The target was a methylated-DNA-[protein]-cysteine S-methyltransferase DNA binding domain-containing protein from Bacteroidota.

Target sequence: MIPRNPTEAQRNFFQEVHEVVRLVPAGRVTTYGAIAHYLGARHGARMVGWAMMAAHTADGYVPAHRVINRNGQLTGRLHFATPTAMQEALEAEGVRVIEDEVQEFKRLFWDPTAELE

Starting nanobody, numbered sequentially along the chain: EVQLVESGGGLVQAGGSLRLSCAASGFIFSRRGMYWYRQAPGKQRVVVASISLIGRTSYSNSVKGRFTISRDNAKNTVYLQMNSLKPEDTAVYYCARLNYGDPDVTMHWGQGTQVTVSS

Folding the sequences together gives this model.
Amino acid sequence: MIPRNPTEAQRNFFQEVHEVVRLVPAGRVTTYGAIAHYLGARHGARMVGWAMMAAHTADGYVPAHRVINRNGQLTGRLHFATPTAMQEALEAEGVRVIEDEVQEFKRLFWDPTAELE
Amino acid sequence: EVQLVESGGGLVQAGGSLRLSCAASGFIFSRRGMYWYRQAPGKQRVVVASISLIGRTSYSNSVKGRFTISRDNAKNTVYLQMNSLKPEDTAVYYCARLNYGDPDVTMHWGQGTQVTVSS
Repeated sequence: MIPRNPTEAQRNFFQEVHEVVRLVPAGRVTTYGAIAHYLGARHGARMVGWAMMAAHTADGYVPAHRVINRNGQLTGRLHFATPTAMQEALEAEGVRVIEDEVQEFKRLFWDPTAELE
Repeated sequence: EVQLVESGGGLVQAGGSLRLSCAASGFIFSRRGMYWYRQAPGKQRVVVASISLIGRTSYSNSVKGRFTISRDNAKNTVYLQMNSLKPEDTAVYYCARLNYGDPDVTMHWGQGTQVTVSS
């Protein structure tokens, strides 16, 4: 799904997404949709997903493990080095994950629109 | 309505300096990365510099060390300080911001400001 040869505008968008993701605190999680909404890309959750796939090869650290879908599920896990790497990174930060789903999602949710105001 | 208005262009001798400004309105400026592009006669528009929402900067190799991008979120303004100008820097300079259209990502451009560097 990620474009093989992204346009310059798409690469710039990925970097803007990565900047927001770098602000997500350890032990908290956010969603593709929340990031899209914050950046003004109202229906752009899929484009944020593309940016998160690119996060694994980005310049500098991007805590991609802190971005999950609206249901609290680790849908990005297969883009990590191993099938369990995303869960392991979250658990190292005190986030419990059961069957690829973040526990206590409501409590741990970090919405950039609310938090970066 | 999103507006980006560039100013500060003009004619300058090689080796000289100019400071470009871009006044932004119609969006939450502090949430957006900002870009300077330029278009020389007969050429495509190319990126010159960018500044992220947290102030991280990037430059094309042709301007690195000579140009500085900065932003003032209180004034909704992005700047380009251009030093050691060369005739090849002659171009229309555009301030830009990303437009997030699903599925397309494009650029919203200002009107541009002409910079002419004489030899």

All structures and binding effects described here were computed, not measured.

## Design 1: R31I and G101Y

The R31I and G101Y replacements seemed to hurt predicted binding severely. In the starting design, which served as the first reference, binder R31 in CDR1 lay against target Y38, and binder G101 in CDR3 grazed target M47. The variant could not be placed reliably on the target, so its contacts offered no explanation.

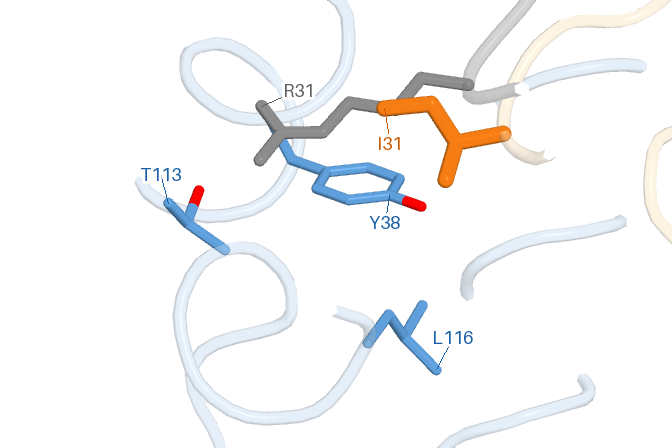
R31I near target Y38, T113 and L116, with the old side chain gray, the new one orange and target residues blue. Each close-up shows one of several predicted models, with close polar atoms joined by dashes; the description keeps to bonds found in a majority of the models.

## Design 2: G101E and V105L

As modelled, the G101E and V105L variant may well have bound as tightly as the reference. Binder L105 met the same target residues as the valine (A9, Q10, F13 and M47), while binder E101 only brushed target G40. The larger side chains apparently fitted without adding much, and neither was kept.

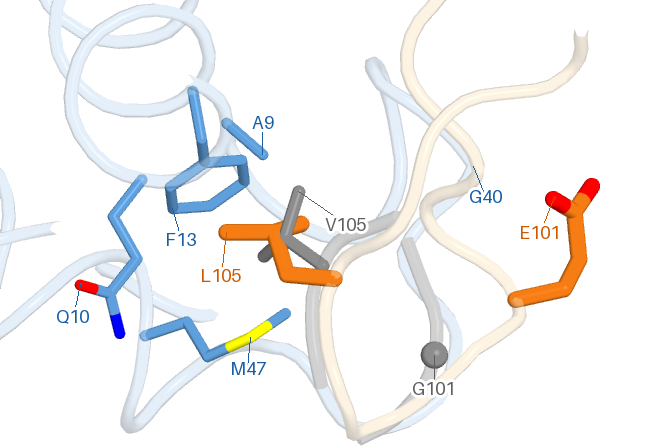
V105L and G101E with target A9, Q10, F13, G40 and M47.

## Design 3: G101Y and P103T

G101Y with P103T was probably a neutral change in predicted binding. The tyrosine reached target H43, the threonine met target W50, and binder D102 gained a backbone-to-backbone hydrogen bond with target R42. These contacts brought no net benefit, and the pair was dropped. Tolerance of G101Y here pointed to R31I as the likelier liability in design 1, although neither was tested alone.

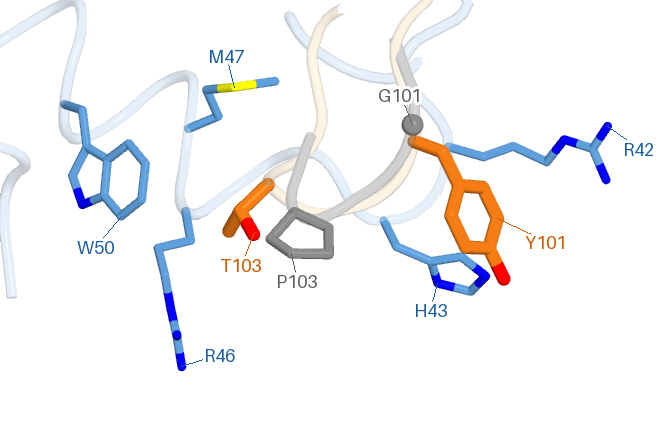
P103T and G101Y with target R42, H43, R46, M47 and W50.

## Design 4: R32E and Y100H

R32E with Y100H appeared to damage predicted binding greatly. In the reference, binder Y100 rested against target F13, L39, G40 and A41 and hydrogen-bonded to E16, which binder R32 also approached. No dependable bound structure emerged for the variant. Repulsion from target E16 or loss of the tyrosine's packing could each have contributed.

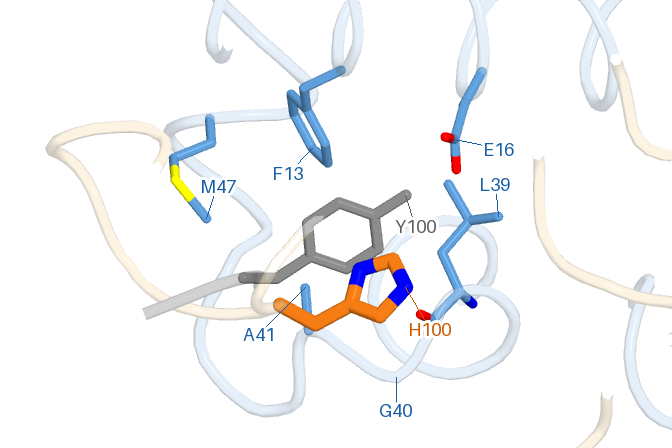
Y100H overlaid on the reference pose, near target F13, E16, L39, G40 and A41.

## Design 5: P103D

P103D may have made the binder stronger than the reference, according to the prediction. The CDR3 proline had only skimmed target R46, M47 and W50, whereas the aspartate formed a salt bridge with R46. Pairing a carboxylate with this positively charged helical residue plausibly explained the gain. This design became the reference.

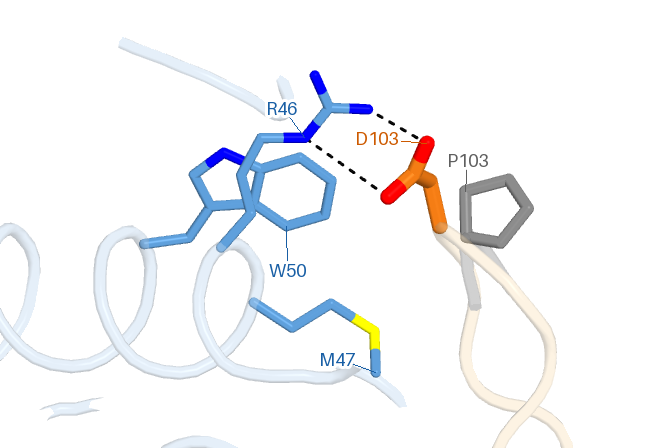
P103D with target R46, M47 and W50.

## Design 6: D104T

The D104T replacement seemed to help predicted binding. The aspartate had made marginal contact with target Q10 and M47, and the threonine merely grazed M47, so the contacts did not explain the improvement. D104T was carried forward with P103D.

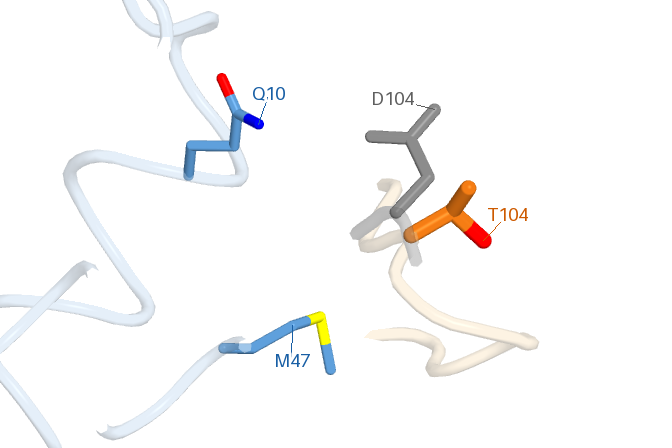
D104T with target Q10 and M47.

## Design 7: I54H and L98H

Taken together, I54H and L98H gave a variant expected to bind far less tightly than the reference. Binder I54 had leaned on target L23, and binder L98 had nestled among target A9, N12, F13 and E16. The variant had no trustworthy placement and was discarded. Polar imidazoles may have been poor substitutes for aliphatic packing, but their effects could not be separated.

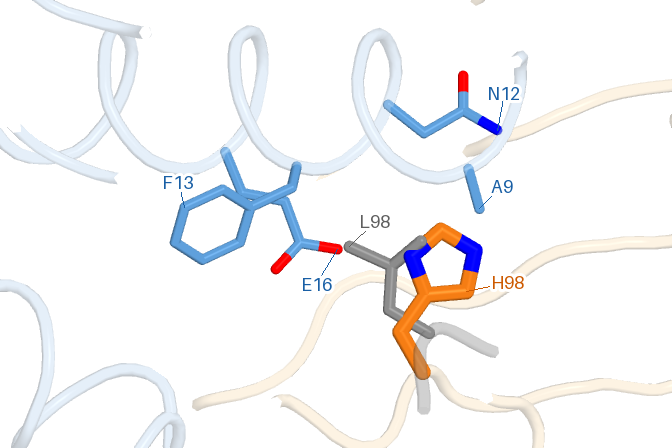
L98H with target A9, N12, F13 and E16.

## Design 8: L53F and Y100H

L53F with Y100H was, by prediction, probably a much worse binder. Binder L53 had contacted target Y38, and the phenylalanine added E19, V20, L23 and L116, while binder I54 lost target L23. Binder H100 kept the tyrosine's contacts with target F13 and A41 but lost G40. This design alone could not assign the loss to either replacement, and the reference stood.

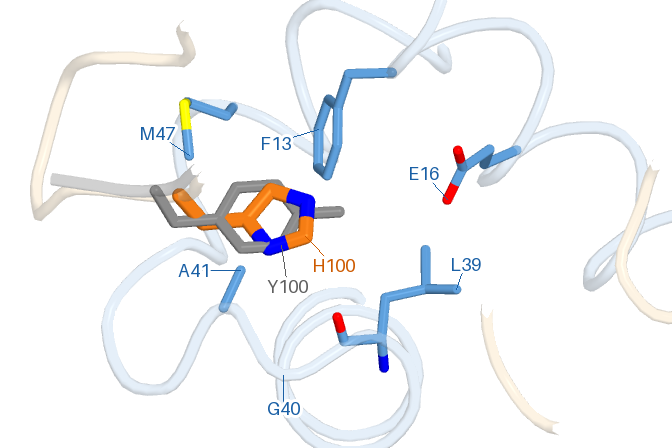
Y100H with target F13, E16, L39, G40 and A41.

## Design 9: L53F

L53F alone seemed not to matter for predicted binding and was not retained. The ring exchanged target Y38 for E19, V20 and L23, apparently displacing binder I54 from the last of these. New polar contacts from binder R31, R32 and G33 brought no net advantage. This result implicated Y100H in the large loss of design 8.

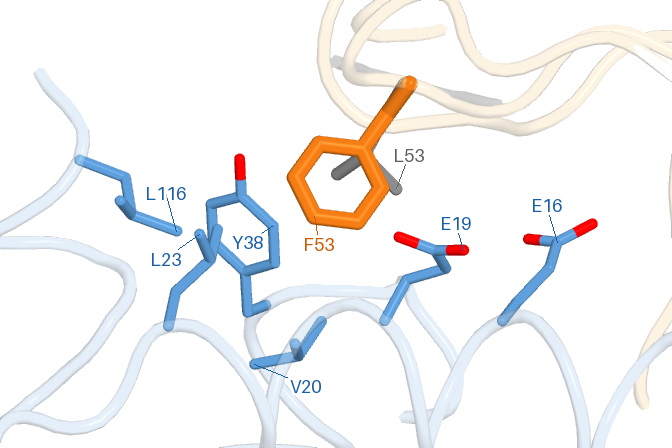
L53F with target E19, V20, L23 and Y38.

## Design 10: Y100T

Y100T may have lowered the computed affinity relative to the reference, and was set aside. Like histidine, threonine held target F13 and A41 but lost G40. New bonds from binder R32 to target E16 and L39 did not compensate. Both replacements suggested that this site needed the reach of tyrosine's larger ring, spanning a target helix and the nearby loop.

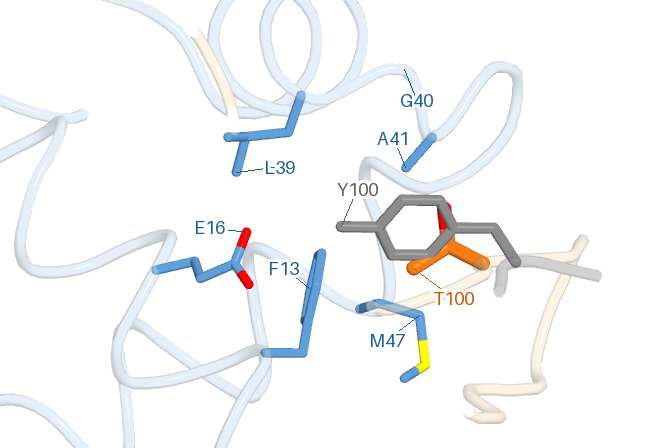
Y100T with target F13, E16, L39, G40 and A41.

## Design 11: M107W

The M107W replacement seemed to do little to predicted binding. The indole kept the methionine's contact with target A9 and added N12. Gains elsewhere, including a salt bridge from binder R32 to target E16, were perhaps offset as binder Y37 lost a hydrogen bond to target N12 and binder L53 left target Y38. The reference was unchanged.

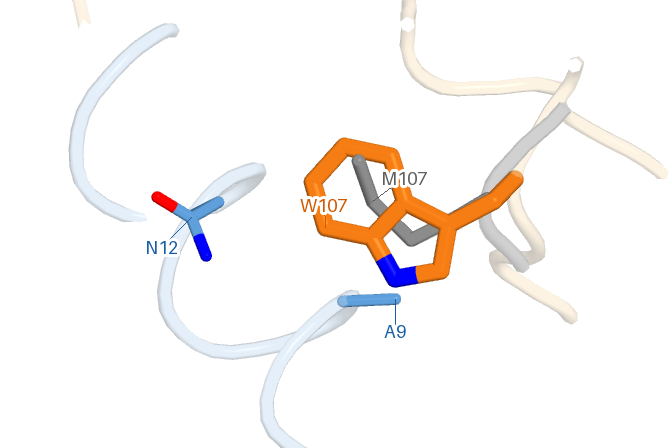
M107W with target A9 and N12.

## Design 12: G33A and M107W

In the model, the G33A and M107W variant may well have bound more tightly than the reference. Binder G33 had scarcely reached target E16, whereas A33 pressed against it and formed a hydrogen bond through its backbone. Binder R32 gained a salt bridge to target E16 and a hydrogen bond to the target L39 backbone, and the tryptophan again covered target A9 and N12. In exchange, binder Y35 lost its hydrogen bond to target E16, and binder L98 its packing there.

Because M107W alone had been neutral, the gain probably depended on G33A, by itself or with the tryptophan. Alanine, being less flexible than glycine, may have steadied CDR1. Both replacements entered the reference.

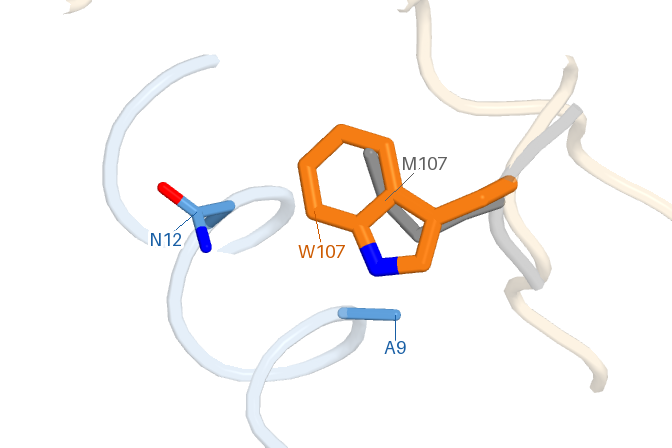
M107W in the paired design, with target A9 and N12.

## Design 13: R32K

R32K probably gave a worse binder, as computed, and was not adopted. Lysine preserved the salt bridge with target E16 but lost the packing and backbone hydrogen bond at target L39. The flanking binder residues R31 and A33 also lost their hydrogen bonds. Charge alone thus seemed insufficient, perhaps because arginine's branched guanidinium could engage both target residues at once.

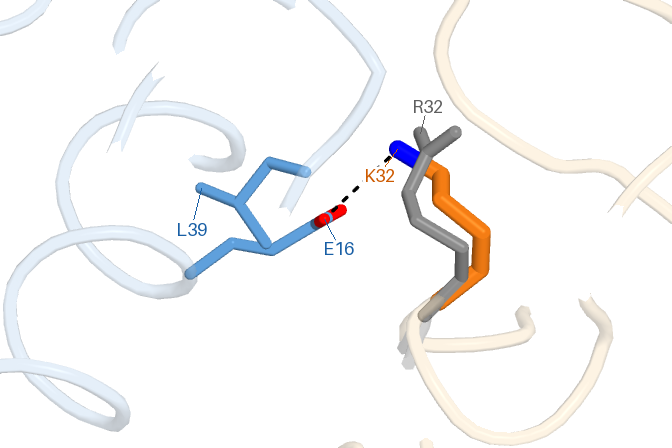
R32K with target E16 and L39.

## Design 14: Y35L

Y35L appeared highly detrimental to predicted binding and was rejected. The tyrosine had lain against target N12, and no reliable complex was obtained with leucine. That modest contact did not account for so large a loss, although the ring may also have supported neighbouring binder side chains.

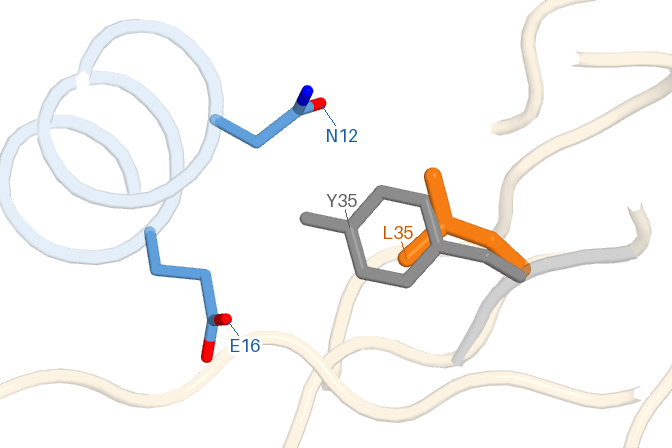
Y35L overlaid on the reference pose, near target N12 and E16.

## Design 15: I54L

I54L may have rendered modelled binding weaker than that of the reference, and isoleucine was kept. Leucine retained target L23 but lost E19, and binder A33 lost its hydrogen bond to target E16. New hydrogen bonds from binder Y35 and S52 did not make up the difference. Since the side chains are isomers, branching presumably mattered more than hydrophobicity.

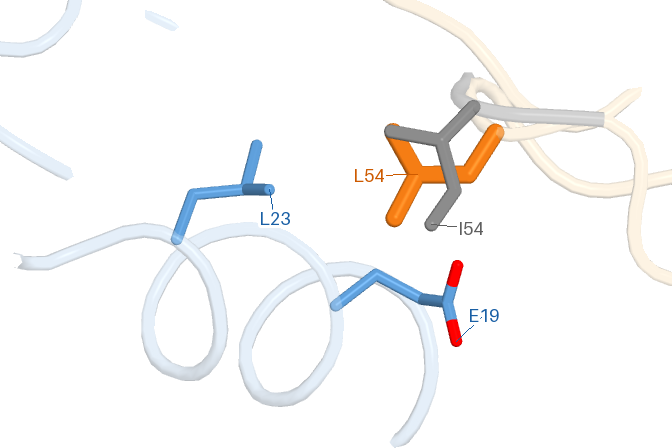
I54L with target E19 and L23.

## Design 16: R32W

The R32W replacement seemed to weaken predicted binding sharply. Tryptophan settled against target G40, giving up both the E16 salt bridge and the L39 contacts, and binder A33 again lost its hydrogen bond. The loss exceeded that with lysine, consistent with roles for both the charge and the hydrogen bonding of arginine.

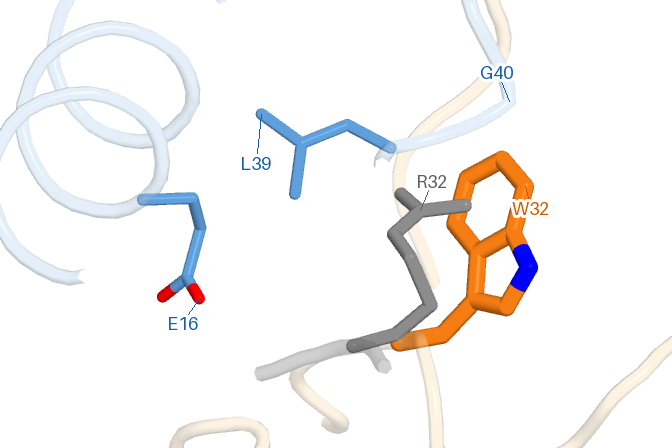
R32W with target E16, L39 and G40.

## Final design and target preferences

Design 12, carrying G33A, P103D, D104T and M107W, was the best overall. It ranked far above the start in predicted binding, and its interface was modelled with confidence.

Final sequence: EVQLVESGGGLVQAGGSLRLSCAASGFIFSRRAMYWYRQAPGKQRVVVASISLIGRTSYSNSVKGRFTISRDNAKNTVYLQMNSLKPEDTAVYYCARLNYGDDTVTWHWGQGTQVTVSS

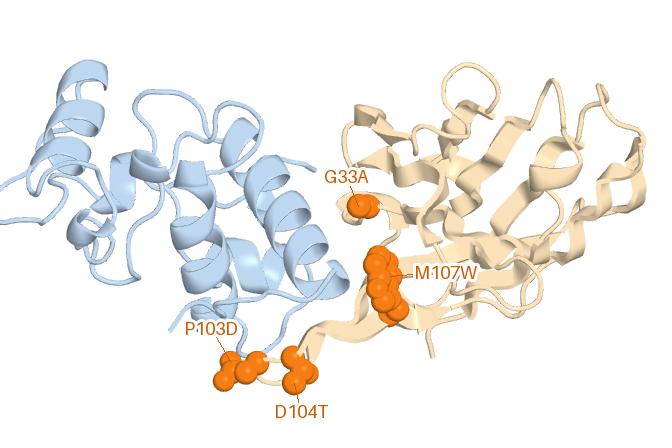
The final complex, with the target pale blue, the binder pale orange and side chains that differ from the start as orange spheres.

In CDR1, the predictions favored arginine at binder position 32 to link target E16 and L39, alanine at 33 against E16, and tyrosine at 35 beside N12. Binder R31, on target Y38, was probably also worth preserving. In CDR2, they favored β-branched isoleucine at 54 against target E19 and L23. The bonds from binder Y37 to target E8 and from binder R56 to target E19 were not tested.

In CDR3, the predictions favored tyrosine at 100 across target F13, L39 and A41, an acidic side chain at 103 facing target R46, and threonine over aspartate at 104. Hydrophobic binder residues L98, V105 and W107 covered the target helix around A9. Extra bulk at binder positions 53, 105 and 107 was tolerated but showed no benefit of its own. The predictions disfavored lysine or tryptophan at 32, leucine at 35 or 54, smaller side chains at 100, and histidines placed together at 54 and 98.